Designing a minibinder against an Actinosynnema DUF3558 domain-containing protein

The binder covers a patch of β-strands and neighbouring loops on its target, a DUF3558 domain-containing protein from Actinosynnema. The strands present aromatic rings among threonines and charged side chains, while the loops add a mixture of aliphatic and polar groups. The 66-residue minibinder meets this surface with its second and third helices.

Target sequence: MTTRSERKKLLTPRIAGALLLAAALTACSTVEPGSPSASSDQESGTAQSPTTRSSSGSGGTTTGDVDSCEVLTSVAGQNDLREIKKDSITDNTCFAKTSKRETVHLTIYPDLSLEQYQANSLTEMSDTTVGSRPAKKAKKAVAQLDCVIAIEISPTSRADVFAYSINSLDEACAKAEALAKAVEPSLPKG

Starting binder sequence: DLLRYLRESVPSEMGFEFSEKKGKIYVRAQGHTLEITPQQQMFFRSASPEQITVELQLMFDRKLRQ

Predicted complex (target, then binder):
Amino acid sequence: MTTRSERKKLLTPRIAGALLLAAALTACSTVEPGSPSASSDQESGTAQSPTTRSSSGSGGTTTGDVDSCEVLTSVAGQNDLREIKKDSITDNTCFAKTSKRETVHLTIYPDLSLEQYQANSLTEMSDTTVGSRPAKKAKKAVAQLDCVIAIEISPTSRADVFAYSINSLDEACAKAEALAKAVEPSLPKG
Amino acid sequence: DLLRYLRESVPSEMGFEFSEKKGKIYVRAQGHTLEITPQQQMFFRSASPEQITVELQLMFDRKLRQ
């Protein structure tokens, strides 16, 4: 009789599977006051892995370690970003939409400097800063109602923050500037 | 995949025709053909049909005023 096997990968058949619950609670984590020193010790055999957080993409020391979608996700609540989605075509590019469904994106270029920013013939460029970083503002960088703030990460790398507004070019630039200020702390120091 | 999205987002009845040639994407309207550059393609991949339509109209309005 060949039952479809429960090919579990691992973990659990936990010995009999069910039995693992007998031990109940081995938590190595700390307990909040309140009580319970008691037994909540155990969530697990080692539940308290030192940190379950992501490995830190942030504060990364090199530009290649910074993920554009992690950066946008980290500022999404304060900047009302939704529908965060990685681009499958352009490396380290992340799209999001504002509450008005207007697109923004962040691209991290580990090998292109701020000074290598290429403007097309319609683009209106100016120099600016974001925080203490050199930056450039590019109006009509890609379309007619869009704006890019390009932010230096190092002498050989940069991030581009793009925003579009169907209402006006000025609104697009205001959005790009606000998002650039929001993401700048998450960029590597150089 | 972008070409299909553009055709679905902007029906041909609106006067825009999209094509691909040698890996480049083009749009034709009003007697002119314009390339949709790689940077514009990135915008269009994330844009709504309404935003795509507005941008196309602006592109050709500018072309016709030149």
């Amino acid at each position: 009789m060949t039952t479809r096997s429960e090919r579990k990968k691992l973990l659990t058949p936990r010995i009999a599977g069910a039995l693992l619950l007998a031990a109940a609670l081995t938590a190595c984590s700390t307990v909040e006051p309140g009580s319970p020193s008691a037994s909540s010790d155990q969530e697990s055999g080692t539940a308290q892995s030192p940190t379950t957080r992501s490995s830190s993409g942030s504060g990364g020391t090199t530009t290649g370690d910074v993920d554009s979608c992690e950066v946008l996700t980290s500022v999404a609540g304060q900047n009302d970003l939704r529908e965060i989605k990685k681009d499958s075509i352009t490396d380290n590019t992340c799209f999001a939409k504002t509450s008005k469904r207007e697109t923004v994106h962040l691209t991290i270029y580990p090998d292109l400097s701020l000074e290598q920013y290429q403007a097309n013939s319609l683009t209106e460029m100016s120099d600016t800063t974001v925080g203490s970083r050199p930056a450039k503002k590019a109006k009509k960088a890609v379309a007619q109602l869009d704006c890019v703030i390009a932010i230096e990460i190092s002498p050989t790398s940069r991030a581009d923050v793009f925003a579009y507004s169907i209402n006006s070019l000025d609104e697009a630039c205001a959005k790009a500037e606000a998002l650039a200020k929001a993401v700048e702390p998450s960029l590597p120091k150089g | 995949d972008l070409l299909r999205y553009l055709r679905e987002s902007v029906p041909s009845e609106m006067g825009f025709e999209f094509s691909e040639k040698k890996g480049k994407i083009y749009v034709r309207a009003q007697g002119h053909t314009l390339e949709i550059t790689p940077q514009q393609q990135m915008f269009f991949r994330s844009a709504s049909p309404e935003q795509i339509t507005v941008e196309l109209q602006l592109m050709f309005d500018r072309k016709l005023r030149q």

All structures and effects on binding described here are computed, and would need to be confirmed by experiment. Each design is made from the running best, initially the starting binder, and compared with it. Substitutions are always in the binder, and the residues they are said to contact are the target's.

1. Q51K changes a helix 3 glutamine that hydrogen-bonds to the backbone of the target's Arg101 and rests against Tyr164. The substitution is predicted to diminish binding sharply and is dropped. No reliable binding mode emerges. A plausible reason is that lysine brings a positive charge close to the target's Lys97 and Arg101.

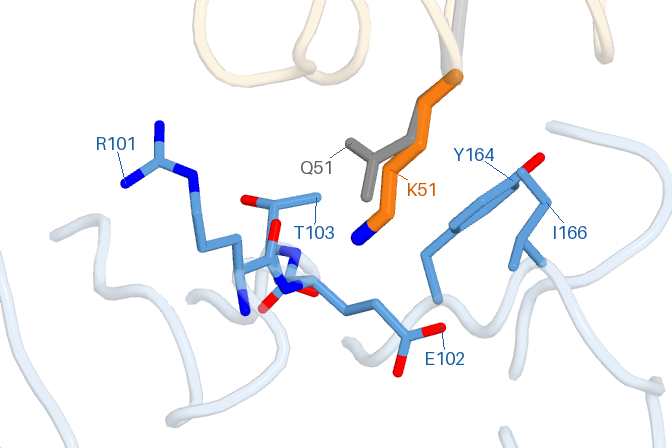
Q51K beside target Arg101, Thr103 and Tyr164, with the old side chain gray, the new one orange and target residues blue. Each close-up shows one of several predicted models, with close polar atoms joined by dashes; some don't hold up in repeat predictions, and the text doesn't count them.

2. V54S replaces a helix 3 valine that leans on the target's Ile166. This is expected to reduce affinity, so valine stays. The serine finds no lasting partner and the binder shifts, probably because a small hydroxyl side chain cannot reproduce the fit between two branched hydrocarbons.

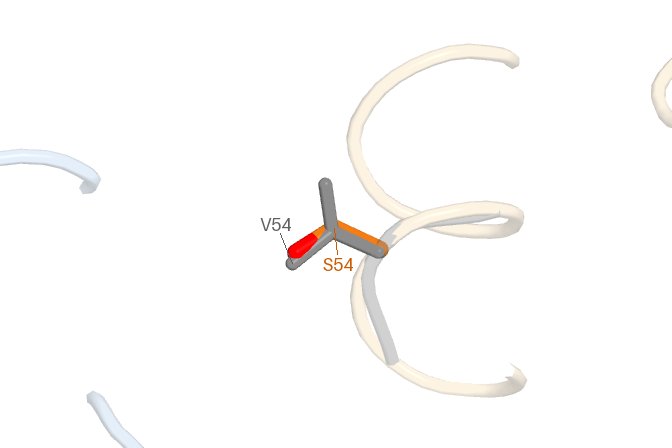
V54S, with no target residue near enough to draw.

3. F43T alters helix 2, where the phenylalanine sits among the target's Thr103, Ala143, Phe162 and Tyr164. By the model, this design is far less likely to bind, and it is set aside. The binder cannot be placed with confidence. Threonine is presumably too short and polar to fill the largely hydrophobic space that the ring occupies.

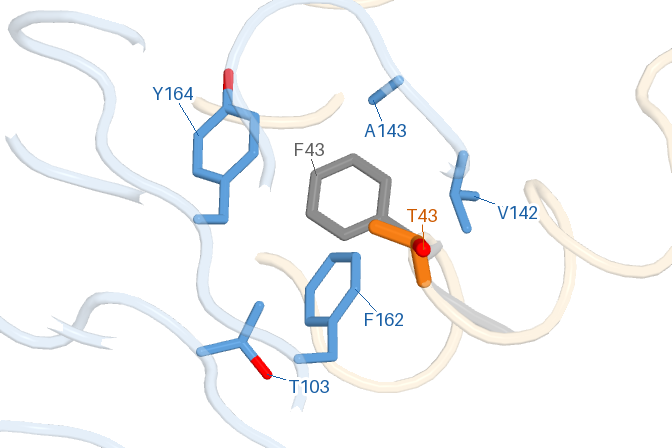
F43T among target Thr103, Ala143, Phe162 and Tyr164.

4. S46A and E55M come together. Ser46, in helix 2, touches the target's Phe95, hydrogen-bonds to Thr103 and makes a backbone hydrogen bond with Lys97. Glu55, in helix 3, lies against Ala143 and bonds to the backbone of Gln144. A large reduction in affinity is expected, and neither is kept. There is no convincing complex to inspect. Both new side chains give up hydrogen-bonding oxygens, so either could be responsible.

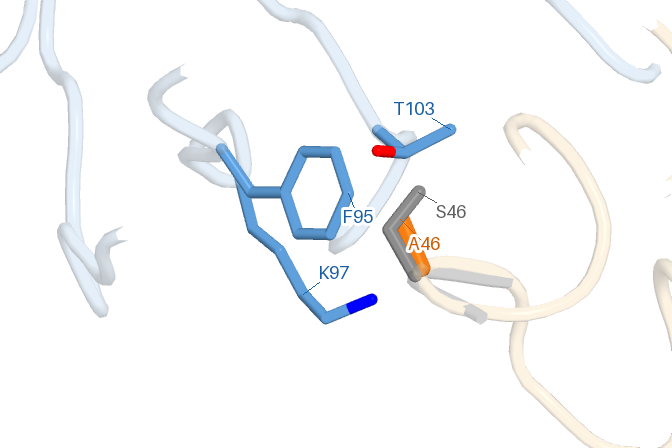
S46A beside target Phe95, Lys97 and Thr103.

5. Q39L and L58R change residues facing one target loop: Gln39 in helix 2 contacts Val142, and Leu58 in helix 3 contacts Gln144 and Leu145. The pair is predicted to diminish binding greatly and is discarded. The binder has no dependable placement. Exchanging polar and nonpolar character at both sites may spoil the fit to the loop, but this design cannot separate the effects.

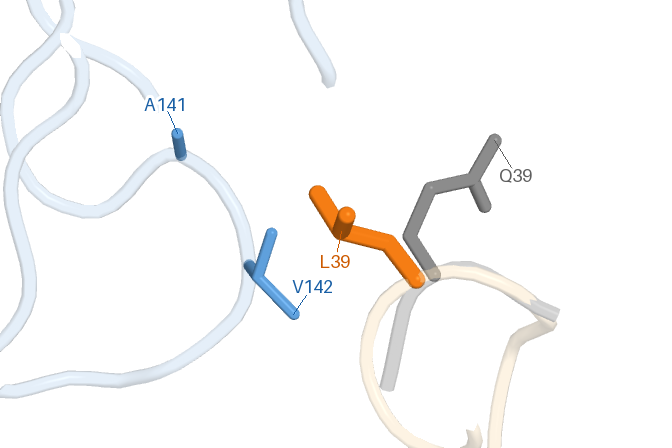
Q39L beside target Ala141 and Val142.

6. R45Y is combined with E55H. Arg45, in helix 2, forms a salt bridge with the target's Asp87, hydrogen-bonds to Thr90 and lies along Ile89 and Phe95, while Glu55 meets Ala143 and the Gln144 backbone. The model makes binding much less likely, leaving the running best unchanged. No clear arrangement is found. Tyrosine cannot supply the salt bridge, and histidine may not reproduce the backbone bond, though their shares of the loss are unknown.

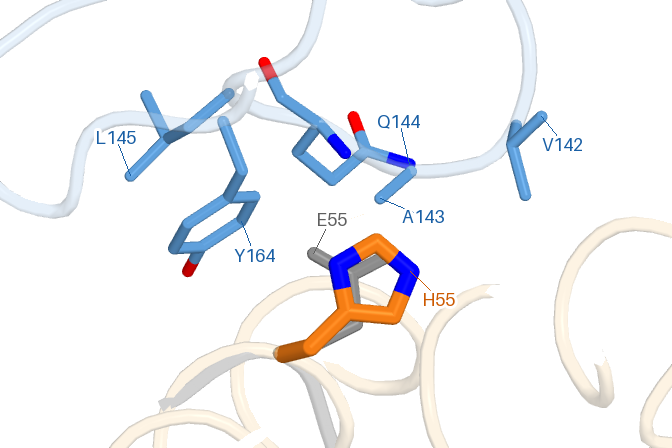
E55H near target Ala143, Gln144 and Tyr164.

7. Q40L and F43Y both fall in helix 2, where Gln40 touches the target's Val142 and Phe43 nestles beside Phe162 and Tyr164. Together they are expected to reduce affinity severely, and both are dropped. The complex is too uncertain to show contacts. The added hydroxyl may be hard to bury among the rings, but the leucine could equally be at fault.

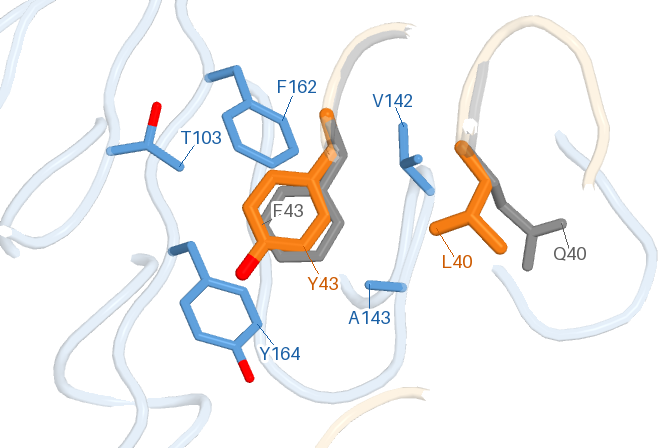
F43Y and Q40L near target Val142, Phe162 and Tyr164.

8. T53I and L58N lie in helix 3. Thr53 has no regular partner on the target, whereas Leu58 rests on Gln144 and Leu145. The pair is predicted to boost binding, and this design becomes the running best. The binder shifts, with Asn58 touching only Gln144 and Ile53 still making no steady contact. These contacts do not explain the gain, and neither substitution can be credited alone.

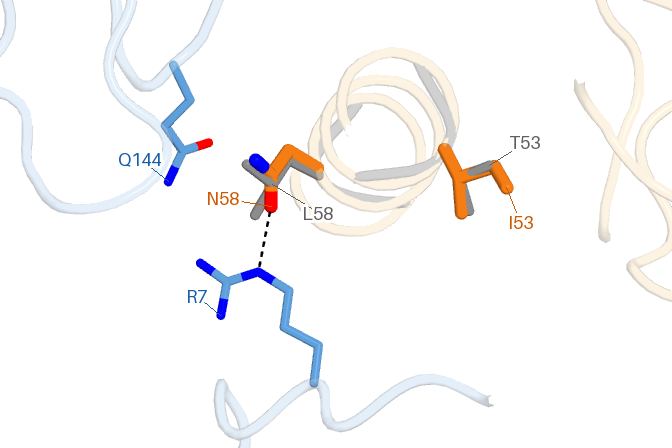
L58N and T53I with target Arg7 and Gln144.

9. Q57E and N58D turn adjacent helix 3 amides into acids. Gln57 makes no consistent target contact, and Asn58 touches Gln144. Affinity is expected to fall, so the amides remain. Asp58 still reaches Gln144, but the binder moves, its Glu50 losing contact with Ile166 and its Arg62 losing a hydrogen bond to Gln144. The extra charge may unsettle an already acidic helix.

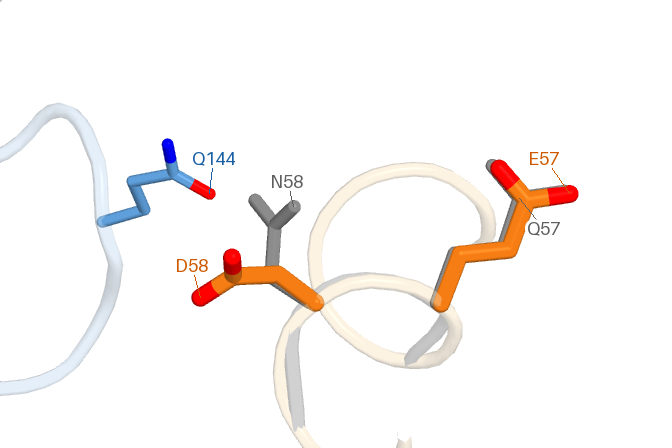
Q57E and N58D with target Gln144.

10. Q51E puts an acid in place of the glutamine that contacts the target's Arg101 backbone and Tyr164. It is expected to enhance affinity and is carried forward. Glu51 forms a salt bridge with Lys97, hydrogen-bonds to both the backbone and side chain of Thr103, and lies against Glu102 and Tyr164. As the binder adjusts, its Val54 regains Ile166 and its Glu55 bonds to Tyr164, although Phe43 leaves Ala143. Ser46 exchanges its hydrogen bond to Thr103 for a backbone one. Charge complementarity is the likely benefit, consistent with the opposite result for lysine.

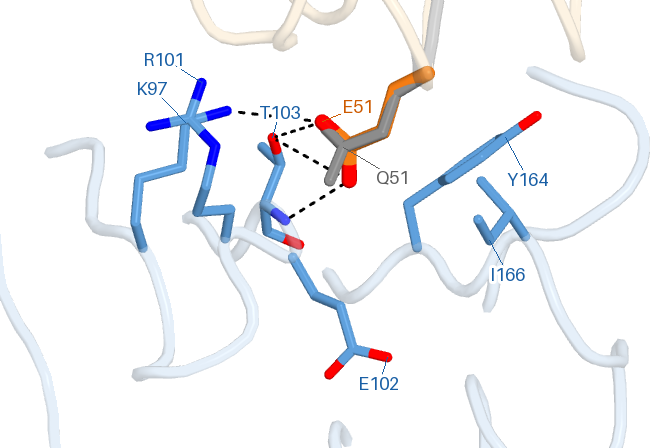
Q51E among target Lys97, Glu102, Thr103 and Tyr164.

11. S19V, in the binder's first strand, accompanies P38L in helix 2. Neither original residue steadily engages the target. Predicted binding is essentially unchanged, and the running best stands. The binder moves, but neither new side chain finds a stable partner, which probably explains why the added hydrophobic surface brings nothing.

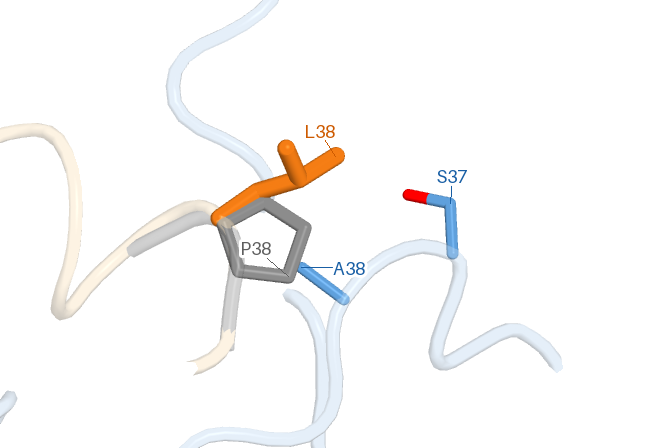
P38L with target Ser37 and Ala38.

12. P49K replaces a proline early in helix 3 that has no persistent target contact. The design is less likely to bind, by the model, and proline is retained. Lys49 also lacks a partner, while the binder shifts and its Glu55 no longer packs against Tyr164. The effect may be indirect: proline could help set the start of the helix, or lysine could be unwelcome near the target's Arg101.

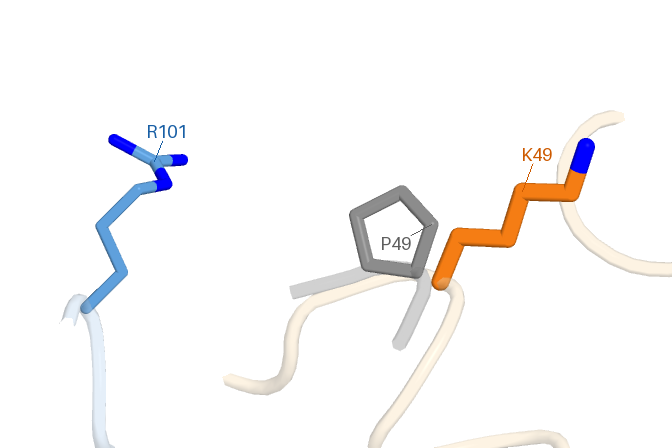
P49K near target Arg101.

13. R45E and N58R are made together. Arg45 pairs with the target's Asp87 and contacts Ile89, Thr90 and Phe95, while Asn58 touches Gln144. Binding is predicted to diminish steeply, and the pair is rejected. No trustworthy complex results. Repulsion between the new Glu45 and the target's Asp87 is the natural suspect, although that substitution is not tested alone.

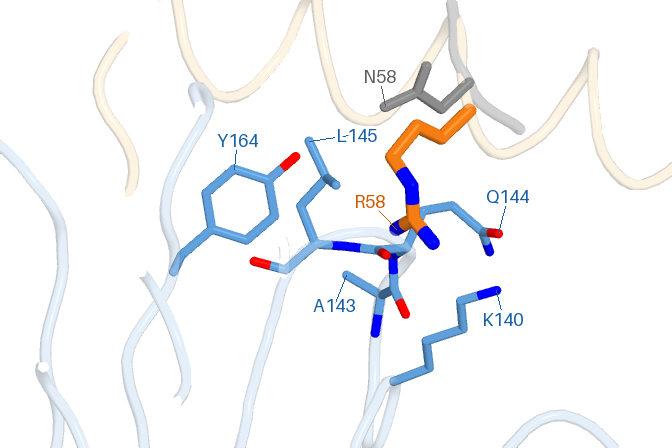
N58R near target Lys140, Gln144 and Leu145.

14. Q39E introduces a charge where the binder's glutamine lies against the target's Val142. A large drop in affinity is expected, so glutamine stays. The binder adopts a different placement, in which Glu39 has no sustained contact. A carboxylate is probably costlier than a neutral amide to shield from water against valine.

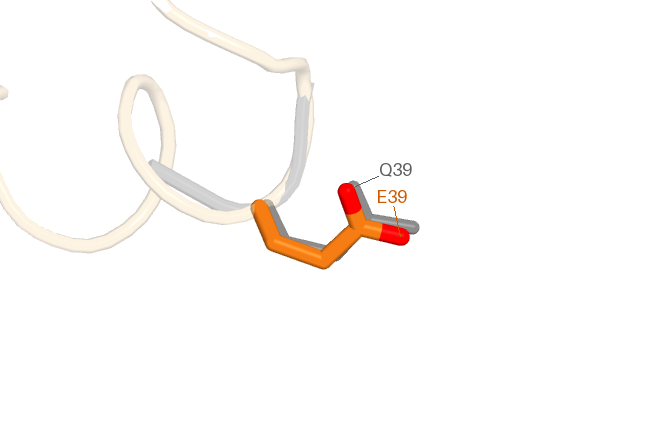
Q39E, with no target residue close enough to be shown.

15. S46M enlarges a serine that now touches the target's Phe95, hydrogen-bonds to His105 and makes backbone hydrogen bonds with Lys97 and Thr103. The substitution is predicted to diminish binding and is not kept. Methionine retains Phe95 and the Lys97 bond and reaches Lys85, but the bonds to Thr103 and His105 disappear. The added packing apparently fails to repay those polar interactions.

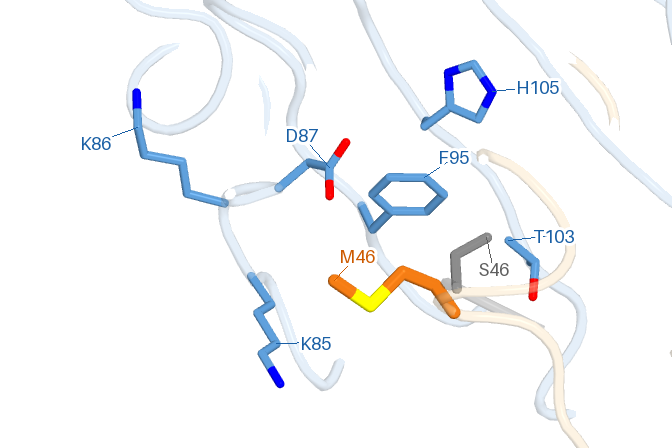
S46M among target Lys85, Phe95, Thr103 and His105.

16. K24Y comes with E51R. Lys24, in the binder's second strand, has no steady target partner, while Glu51 holds the salt bridge to Lys97 and the hydrogen bonds to Thr103. By the model, binding becomes far less likely, and both are discarded. The binder finds no well-defined position. Charge reversal at position 51 would fit the result for Q51K, though a contribution from the tyrosine cannot be excluded.

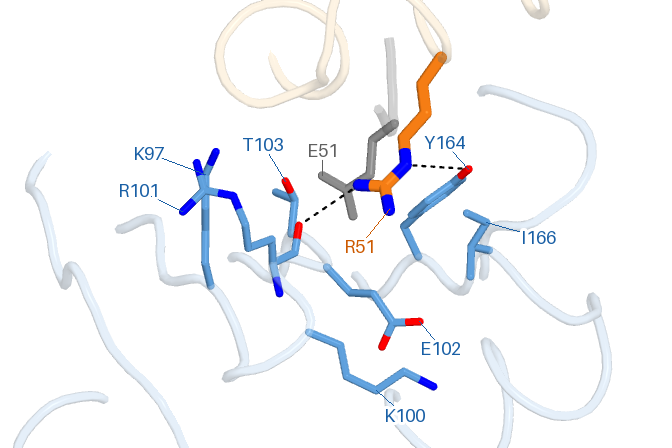
E51R near target Lys97, Lys100, Arg101 and Thr103.

17. R62E reverses the charge of a helix 3 residue that rests on the target's Leu122. This is predicted to boost binding, and the design becomes the running best. The binder shifts, and Glu62 touches the same leucine without forming a salt bridge. Longer-range electrostatics or the altered seating might help, but the contacts themselves offer no explanation.

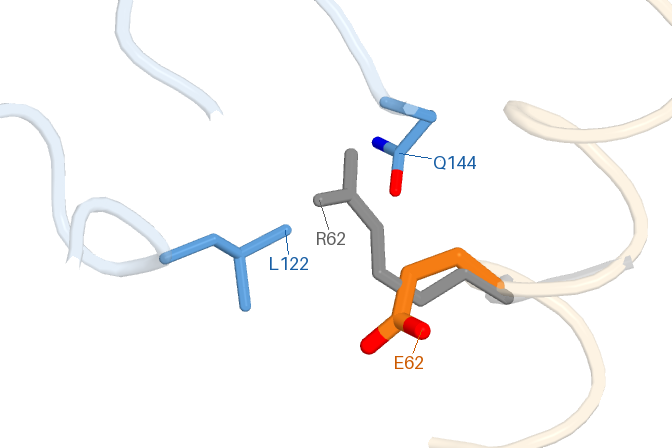
R62E with target Leu122 and Gln144.

18. N58R, on its own, replaces the asparagine touching the target's Gln144. Expected affinity stays about the same, so Asn58 remains. Arginine contacts both Gln144 and Leu145, and the binder's Glu51 picks up Ile166, without evident benefit. This tolerance points toward Q39L and R45E as the damaging changes in designs 5 and 13, although the surrounding sequences differ.

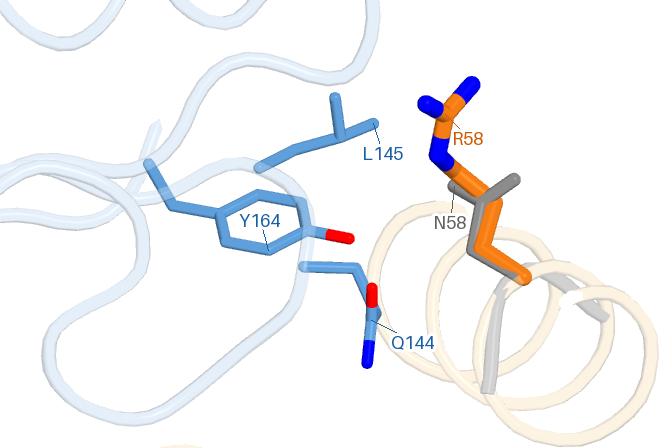
N58R beside target Gln144, Leu145 and Tyr164.

The best overall is design 17, which carries Q51E, T53I, L58N and R62E. Its interface is confidently predicted, and by the model it is far more likely to bind than the starting binder.

Final binder sequence: DLLRYLRESVPSEMGFEFSEKKGKIYVRAQGHTLEITPQQQMFFRSASPEEIIVELQNMFDEKLRQ

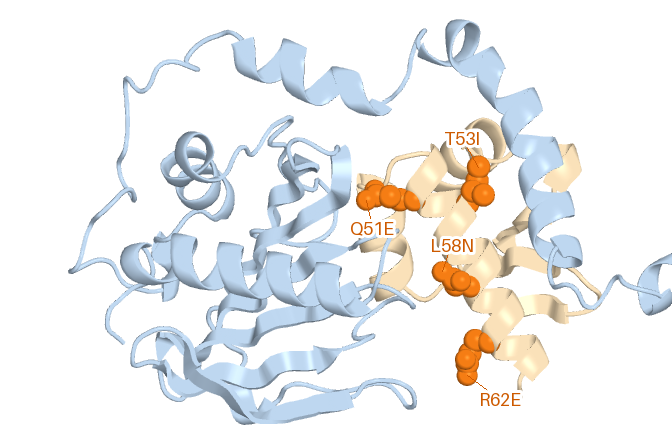
The whole final complex, with the target pale blue, the binder pale orange and side chains that differ from the start as orange spheres.

On binder helix 2, the predictions favor keeping the original interface: a neutral glutamine at position 39 against the target's Val142, phenylalanine at 43 against Phe162 and Tyr164, and a small, hydrogen-bonding serine at 46 beside Thr103 and His105. Arginine at 45, paired with Asp87, also appears important, although the evidence comes only from double substitutions.

On helix 3, they favor glutamate at 51 to engage the target's Lys97 and Thr103, and a hydrophobic valine at 54 against Ile166. The binder's Pro49 is worth retaining, as probably is Glu55, with its hydrogen bonds to Gln144 and Tyr164. Glutamate is preferred to arginine at 62, while position 58 accepts asparagine or arginine. The changes to avoid, by these predictions, are a positive charge at 51, an acid at 39 and probably at 45, paired acids at 57 and 58, a long side chain at 46, and small polar residues at 43 or 54.